# Fitting a minibinder to a Streptomyces ATPase domain

A surface of small and polar side chains poses a chemical problem: it offers little hydrophobic area to bury, and each polar group taken out of water needs a new partner. The site considered here, on a histidine kinase-like ATPase domain-containing protein from Streptomyces, combined strands bearing threonines and charged residues with valines on an adjoining loop and helix.

Target sequence: MITAFTLATTLTAVPVSVTQVRHDAMAAAAEHGLDRQHPAVDAWLVALSELASNCVRHAAATSPTFDVRLTIDQDSLALAVHDRHPRQPVALSEPHADDSGGWGLFLVQQLVTEAGGHTSVDPDTDGHGKTILVHLPCSNPTSPAR

Starting minibinder, 73 residues: MSKFTEEERRKGLRKSANLLRNIVIRWREEGHMSDEEFKKLMKIANKKEFKEKDARELVRLLEEIARKYNVEL

Backbone model:
Amino acid sequence: MITAFTLATTLTAVPVSVTQVRHDAMAAAAEHGLDRQHPAVDAWLVALSELASNCVRHAAATSPTFDVRLTIDQDSLALAVHDRHPRQPVALSEPHADDSGGWGLFLVQQLVTEAGGHTSVDPDTDGHGKTILVHLPCSNPTSPAR
Amino acid sequence: MSKFTEEERRKGLRKSANLLRNIVIRWREEGHMSDEEFKKLMKIANKKEFKEKDARELVRLLEEIARKYNVEL
């Protein structure tokens, strides 16, 4: 598989960083002819925004930075978000009523799954952080539509 | 397990410093920063080897200024 685009960067955990990386992802998608209305592209952008915002919310208790990788492959979109906050995000483990305004991380997991993708958590070997991974097929998957 | 190389993190930290530097410049132009504050923040943002400790200090100072002038970071 040939990677058409990858961006790996470290961001300060502040709201302007979320805005910037979302714009970078949107620009990359446009440069590679991806339709923003495609469910995989939408889920990719929503996941990025929600995961990065989560890093910002936890910055005072952990590291002042987080890492993001955006990948556009021939047949898939991928996202990795790494921070040094070891707790599992609520949206990846349990739905909850405190999803306000943005529907929280639970909606991200639902959108990714509905687009035929999956999410996972890869803890750091030192136990002081984790990487949340999102993989979305960008081709036409045979999974049921929802 | 880390999905990121040290070089990727170093380059990303430089980009992060540049993003924050643009905020420092904008806030100075908008009157939300003294000359002394500007010099101190620019010194941190312009460090050749901008590291996580520098990001922590820069953000802390910017948050203090944000509260002082009621602006958003």
């Amino acid at each position: 598989m040939i990677t058409a685009f990858t961006l790996a960067t470290t961001l300060t955990a502040v709201p302007v960083s979320v805005t910037q990386v979302r714009h970078d992802a949107m620009a990359a998608a446009a440069e590679h002819g991806l339709d923003r209305q495609h469910p995989a592209v939408d889920a990719w952008l929503v996941a990025l925004s929600e995961l990065a915002s989560n890093c910002v919310r936890h910055a005072a208790a952990t590291s002042p930075t987080f890492d993001v990788r955006l990948t556009i492959d021939q047949d898939s979109l991928a996202l990795a978000v790494h921070d040094r906050h070891p707790r599992q995000p609520v949206a990846l483990s349990e739905p909850h009523a405190d999803d306000s305004g943005g529907w929280g991380l639970f909606l991200v997991q639902q959108l990714v799954t509905e687009a035929g993708g999956h999410t996972s958590v890869d803890p750091d070997t030192d136990g002081h952080g984790k990487t949340i991974l999102v993989h979305l097929p960008c081709s036409n998957p045979t999974s049921p539509a929802r | 397990m880390s999905k990121f190389t040290e070089e990727e993190r170093r380059k990303g930290l430089r980009k992060s410093a540049n993003l924050l530097r643009n905020i420092v410049i904008r806030w100075r132009e908008e009157g939300h920063m003294s000359d002394e504050e500007f010099k101190k923040l620019m010194k941190i943002a312009n460090k050749k080897e901008f590291k996580e400790k520098d990001a922590r200090e820069l953000v802390r100072l910017l948050e203090e200024i944000a509260r002082k002038y009621n602006v958003e970071l």

The binder met this site with its N-terminal loop, helices 1 and 3, and its C-terminal residue. Each mutant was made from the best design so far and compared with it. All structures and effects on binding were computed, so they are presumably reasonable estimates but are not measurements.

## Helix 1 along the target's strands

The change G12L added a side chain to helix 1 where Gly12 had only grazed the target's Thr9 and Thr10. In the prediction it seemed inconsequential for binding, and the starting design was retained. The binder adopted a different pose, however, with Leu12 against the target's Glu50, Trp103 and Leu107. The original arrangement may have had no room for leucine.

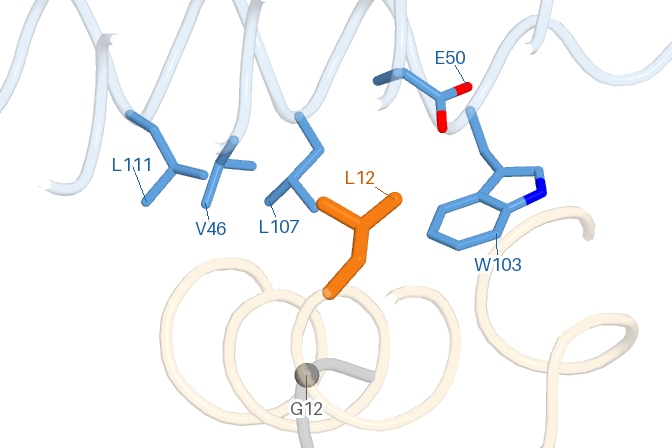
G12L near target Glu50, Trp103 and Leu107, with the old binder laid onto the new pose; in close-ups the old side chain is gray, the new one orange and target residues blue. Dashes in these pictures mark polar contacts in a single prediction; the discussion ignores those that don't recur across predictions.

G12I placed isoleucine at the same position, beside the target's Thr9 and Thr10. This change was expected to lower affinity and was dropped. The mutant could not be placed reliably on the target, perhaps because a side chain branching so near the backbone obstructed the helix's approach.

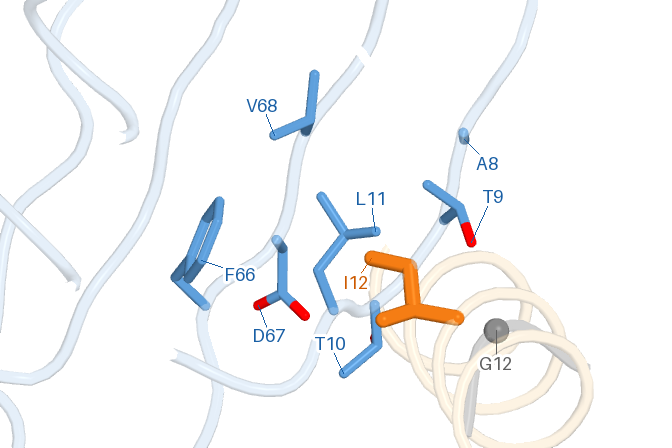
G12I laid onto the earlier design's pose, near target Thr9, Thr10 and Asp67.

E8K reversed the charge of binder Glu8, which lay against the target's Ala8 and formed a salt bridge with its Arg69. With this change, predicted engagement was severely impaired, so glutamate stayed. No convincing pose emerged. Lysine probably turned an attraction to the arginine into a repulsion.

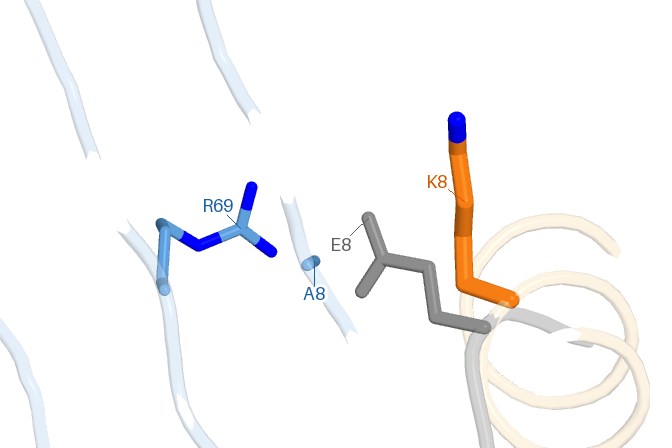
E8K laid onto the earlier design's pose, with target Ala8 and Arg69.

Farther along helix 1, L20M replaced a leucine resting on the target's Thr12. It seemed to matter little to modelled binding and was not kept. Met20 reached both Thr12 and Val14 of the target, while binder Arg9 lost its packing against target Asp67. The gain and the loss may have cancelled.

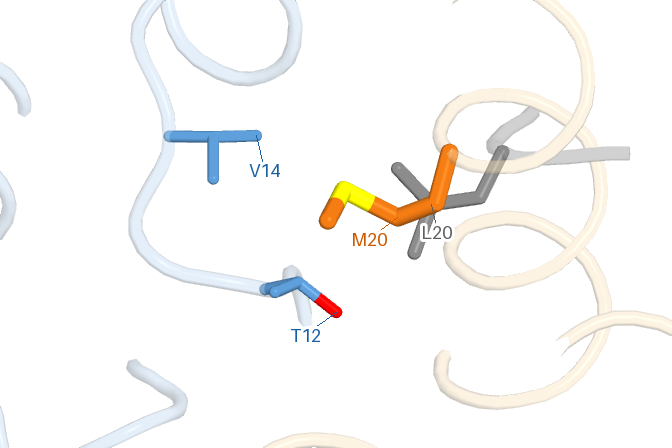
L20M beside target Thr12 and Val14.

## The N-terminal loop and helix 3

K3H altered the binder's N-terminal loop. Lys3 formed a salt bridge with the target's Asp122, lay against its Thr131 and Leu133, and made a backbone hydrogen bond to its Arg69. The change was expected to raise affinity greatly, and this mutant became the best design so far. His3 kept the packing and the backbone bond but met Asp122 through a hydrogen bond; elsewhere, binder Leu19 gained contact with target Gln20. A compact ring may have served both polar and nonpolar neighbors at less cost in flexibility than lysine.

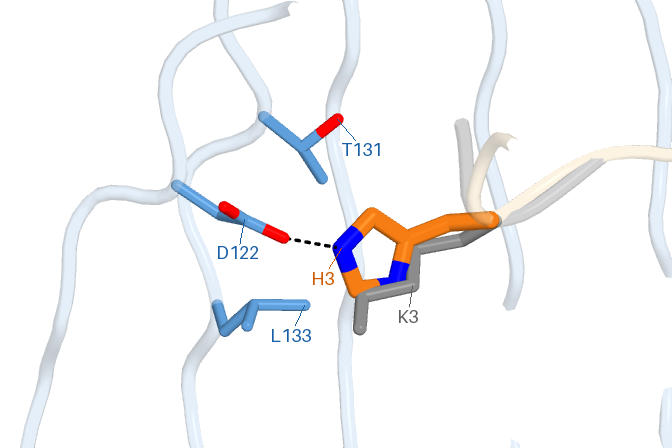
K3H among target Asp122, Thr131 and Leu133.

In helix 3, E63H replaced a glutamate that had no lasting contact with the target. Engagement was predicted to be preserved, and the design carrying only K3H remained in place. His63 merely brushed the target's Val14, probably too lightly to contribute.

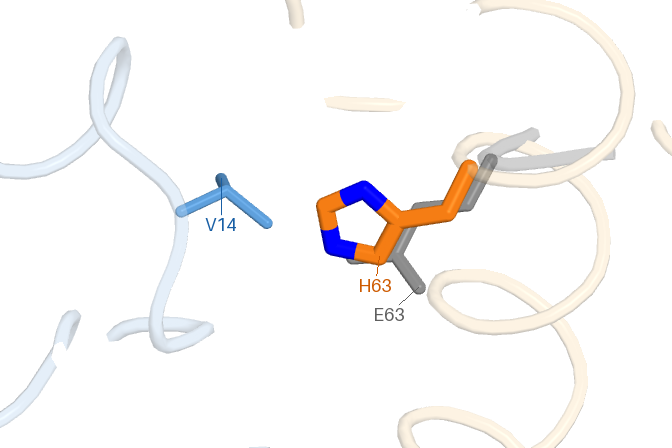
E63H near target Val14.

V59M lengthened a helix 3 side chain that sat against the target's Thr12 and Val14. It appeared unfavorable to computed binding and was set aside. Met59 kept those partners and added target Ala13 and Pro64. Binder Ser16 gained packing against Thr12, but binder Leu19 lost target Gln20. The extra bulk may have shifted the neighboring helix, illustrating that added contacts need not improve a fit.

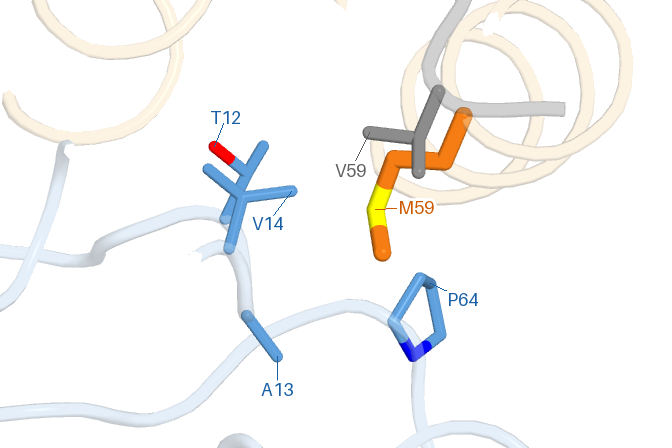
V59M with target Thr12, Ala13, Val14 and Pro64.

One turn away, A55K replaced an alanine in glancing contact with the target's Thr12, Pro64 and Thr65. Affinity was expected to fall sharply, and alanine was retained. The mutant had no dependable pose. Alanine's light contact probably reflected a narrow gap, ill suited to a long, charged side chain.

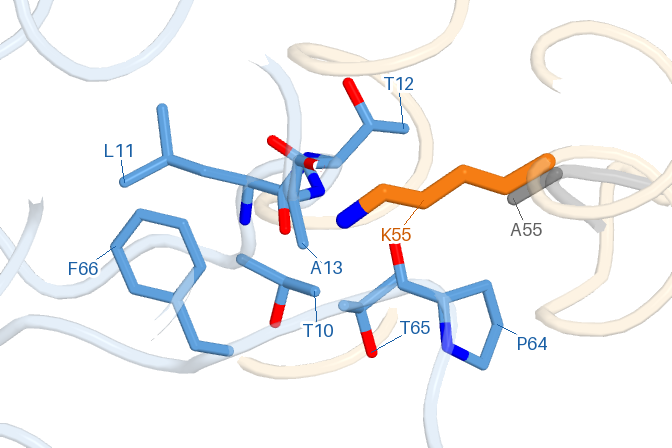
A55K laid onto the earlier design's pose, near target Thr12, Pro64 and Thr65.

## The contact face of helix 1 and its adjoining loop

R9Y exchanged a helix 1 arginine that both lay against the target's Asp67 and formed a salt bridge with it. Predicted engagement was badly impaired, and the change was discarded. No bound arrangement could be assigned with confidence. Tyrosine offered bulk without positive charge, so loss of the ion pair was a likely cause.

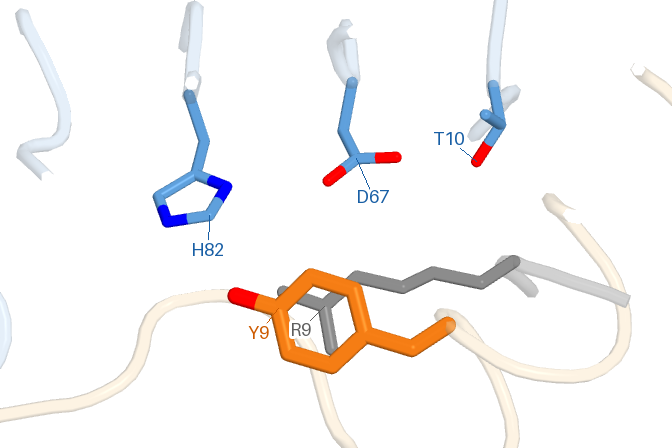
R9Y with target Thr10, Asp67 and His82.

S16E replaced binder Ser16, which was hydrogen-bonded to the backbone of the target's Thr10. Placed in the best design so far, it seemed unfavorable to predicted binding and was not adopted. Glu16 lay against target Leu11 and Thr12 and hydrogen-bonded to Thr12 and Ser17, but the Thr10 bond disappeared, as did the contact of binder Leu19 with target Gln20. The new bonds may not have repaid the cost of stripping water from a carboxylate.

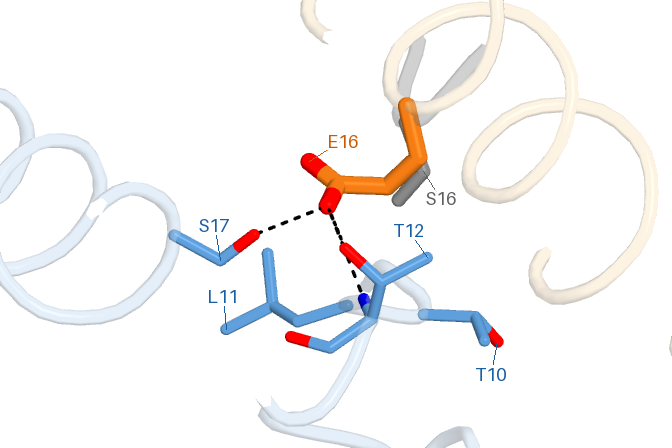
S16E with target Thr10, Leu11, Thr12 and Ser17.

L13V shortened the binder leucine that covered the target's Thr10. It was expected to lower affinity greatly, so leucine stayed. The mutant's placement was uncertain. Valine has less reach than leucine and is a poorer helix former, and either property could have been responsible.

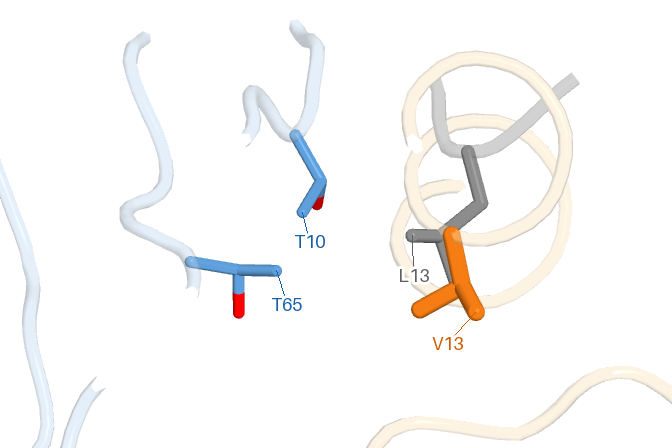
L13V with target Thr10 and Thr65.

In the loop, H3N replaced the histidine that hydrogen-bonded to the target's Asp122 and rested on its Thr131 and Leu133. Modelled engagement was strongly impaired, and histidine was kept. Asn3 retained the bonds to target Arg69 and Asp122 and added one to Thr131, but no longer touched Leu133. New helix 3 contacts with target Ser63 and Pro64 did not compensate. Position 3 apparently needed packing surface as well as hydrogen bonds.

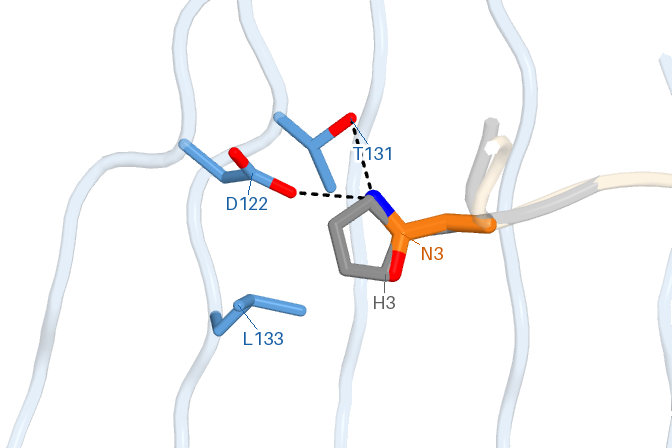
H3N among target Asp122, Thr131 and Leu133.

E8D shortened binder Glu8, the partner of the target's Ala8 and Arg69, by one methylene group. It seemed highly unfavorable to predicted binding and was dropped. Asp8 kept both the packing and the salt bridge, yet binder Leu19 lost target Gln20 and binder Val59 lost target Thr12. Maintaining the ion pair on a shorter side chain may have pulled the binder out of alignment.

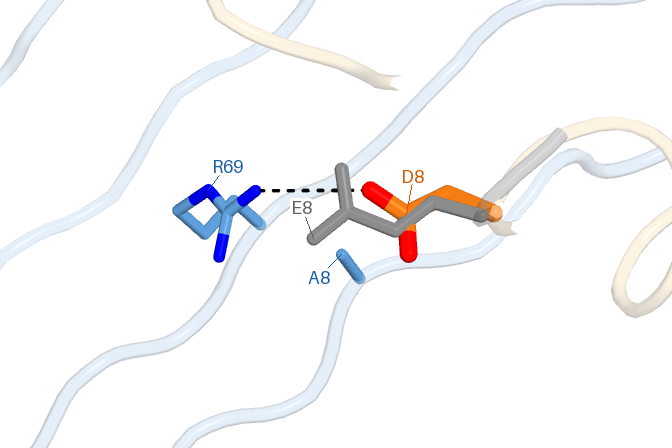
E8D with target Ala8 and Arg69.

L20Q introduced an amide where binder Leu20 lay on the target's Thr12. A large drop in affinity was expected, and leucine remained. The glutamine still touched Thr12, but binder Ser16 traded its bond to the target's Thr10 backbone for one to Thr12. Binder Val59 also lost target Val14, and binder Arg9 approached the like-charged target Arg84. Since methionine had been tolerated earlier, polarity was the likelier source of trouble than shape.

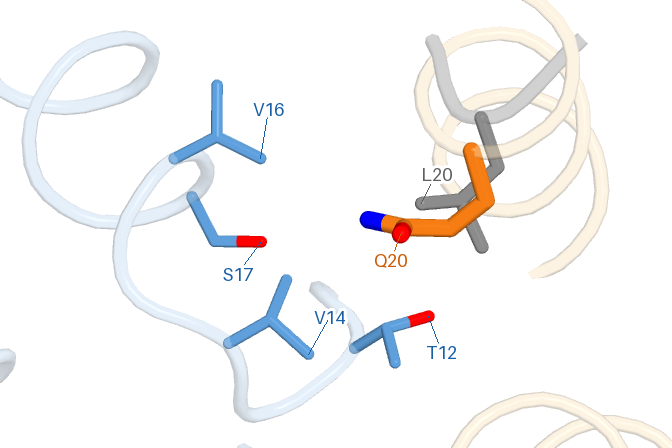
L20Q with target Thr12, Val14, Val16 and Ser17.

G12Y set an aromatic ring where binder Gly12 skimmed the target's Thr9 and Thr10. Engagement was predicted to be greatly impaired, and the change was discarded. No reliable pose was found, as might follow if the ring could not fit between helix and strand.

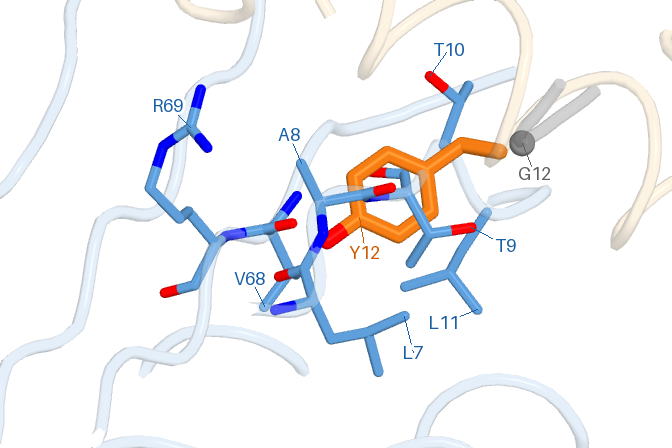
G12Y laid onto the earlier design's pose, near target Ala8, Thr9 and Thr10.

G12N offered the target's Thr9 and Thr10 a modest polar side chain in place of that glycine. It appeared very unfavorable to computed binding, so glycine stayed. The pose was again uncertain. Leucine, isoleucine, tyrosine and asparagine had all failed to hold the original arrangement convincingly, suggesting that space was limiting whatever the chemistry.

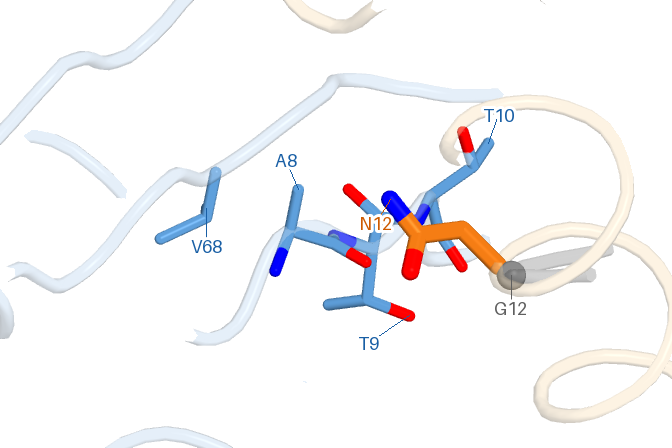
G12N laid onto the earlier design's pose, near target Ala8, Thr9, Thr10 and Val68.

## The rim of the interface

K51T changed a lysine in the binder loop preceding helix 3, where it made no persistent target contact. The change was expected to raise affinity and joined K3H in the best design so far. Thr51 had no steady partner on the target either, so contacts did not explain the gain. Threonine often caps the start of a helix, and it may have steadied helix 3.

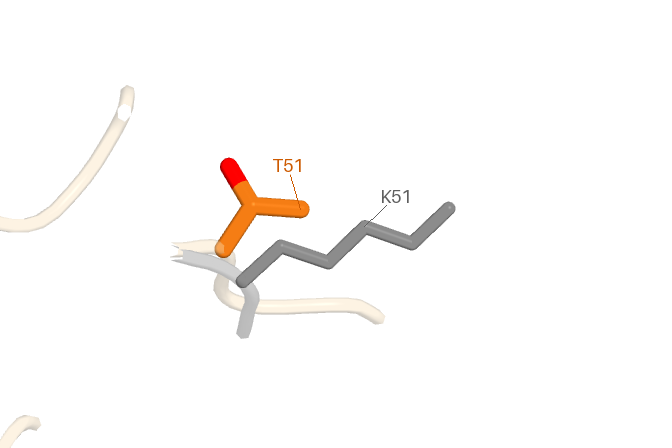
K51T, with no target residue close enough to be drawn.

K15R replaced a helix 1 lysine that only brushed the target's Thr9. Predicted engagement was impaired, and lysine was retained. Arg15 formed a new salt bridge with the target's Asp24, which by itself did not account for the decline. Exposed ion pairs compete with water, and this one may have returned less than it cost.

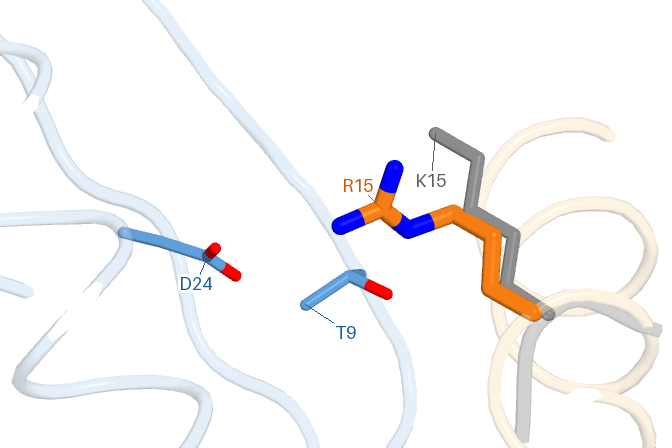
K15R with target Thr9 and Asp24.

I23V trimmed a helix 1 isoleucine that leaned on the target's Val16. It seemed favorable to modelled binding and was carried forward. Val23 touched the same residue, leaving the reason unclear, although the smaller side chain may have fitted more comfortably.

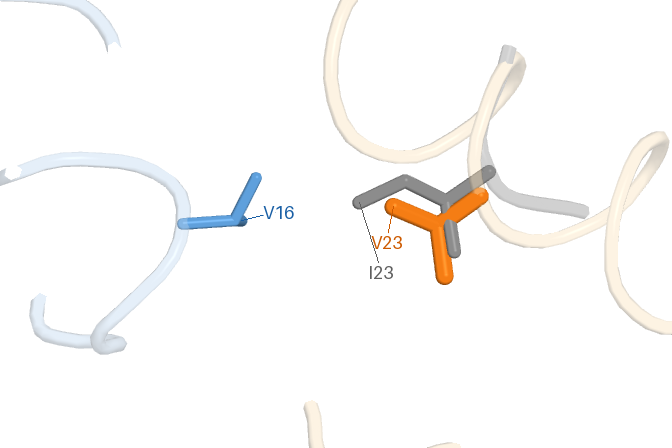
I23V beside target Val16.

## The interface as a whole

The best design overall carried K3H/I23V/K51T. It was predicted to bind far better than the starting design, with a confidently modelled interface.

Final sequence: MSHFTEEERRKGLRKSANLLRNVVIRWREEGHMSDEEFKKLMKIANKKEFTEKDARELVRLLEEIARKYNVEL

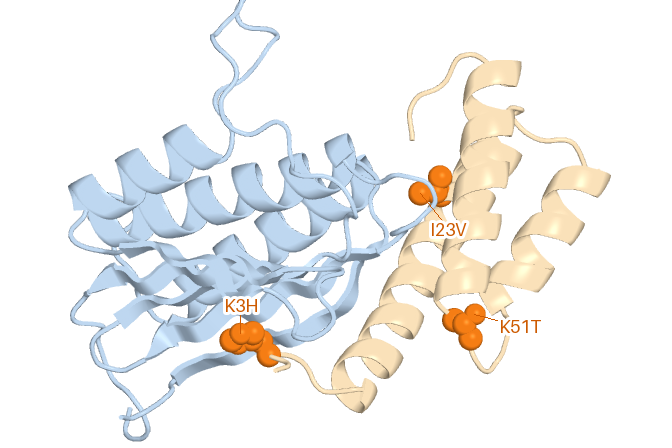
The whole final complex, with the target pale blue, the binder pale orange and the side chains changed by K3H/I23V/K51T as orange spheres.

At the binder's N-terminal end, the predictions favored histidine at position 3, hydrogen-bonding to target Asp122 while covering Thr131 and Leu133. Binder Phe4, never varied, lay across the neighboring strands. Charge and reach both appeared to matter, with glutamate preferred at binder position 8 for target Arg69 and arginine at position 9 for target Asp67.

Along helix 1, the preferred residues were glycine at 12, leucine at 13, serine at 16 for the target's Thr10 backbone, a nonpolar side chain at 20 and valine at 23. Binder Leu19 rested on target Val16 and Gln20, and several poorer mutants lost the latter contact. Around helix 3, the predictions favored threonine at 51 and the compact Ala55 and Val59.

The changes to avoid, on this computed evidence, were added bulk at binder positions 12, 16, 55 and 59, shorter side chains at 3, 8 and 13, loss of the complementary charges at 8 and 9, and a polar amide at 20. An extra salt bridge from position 15 was no help. The predictions favored a close fit across the whole site over additional contacts at any one position.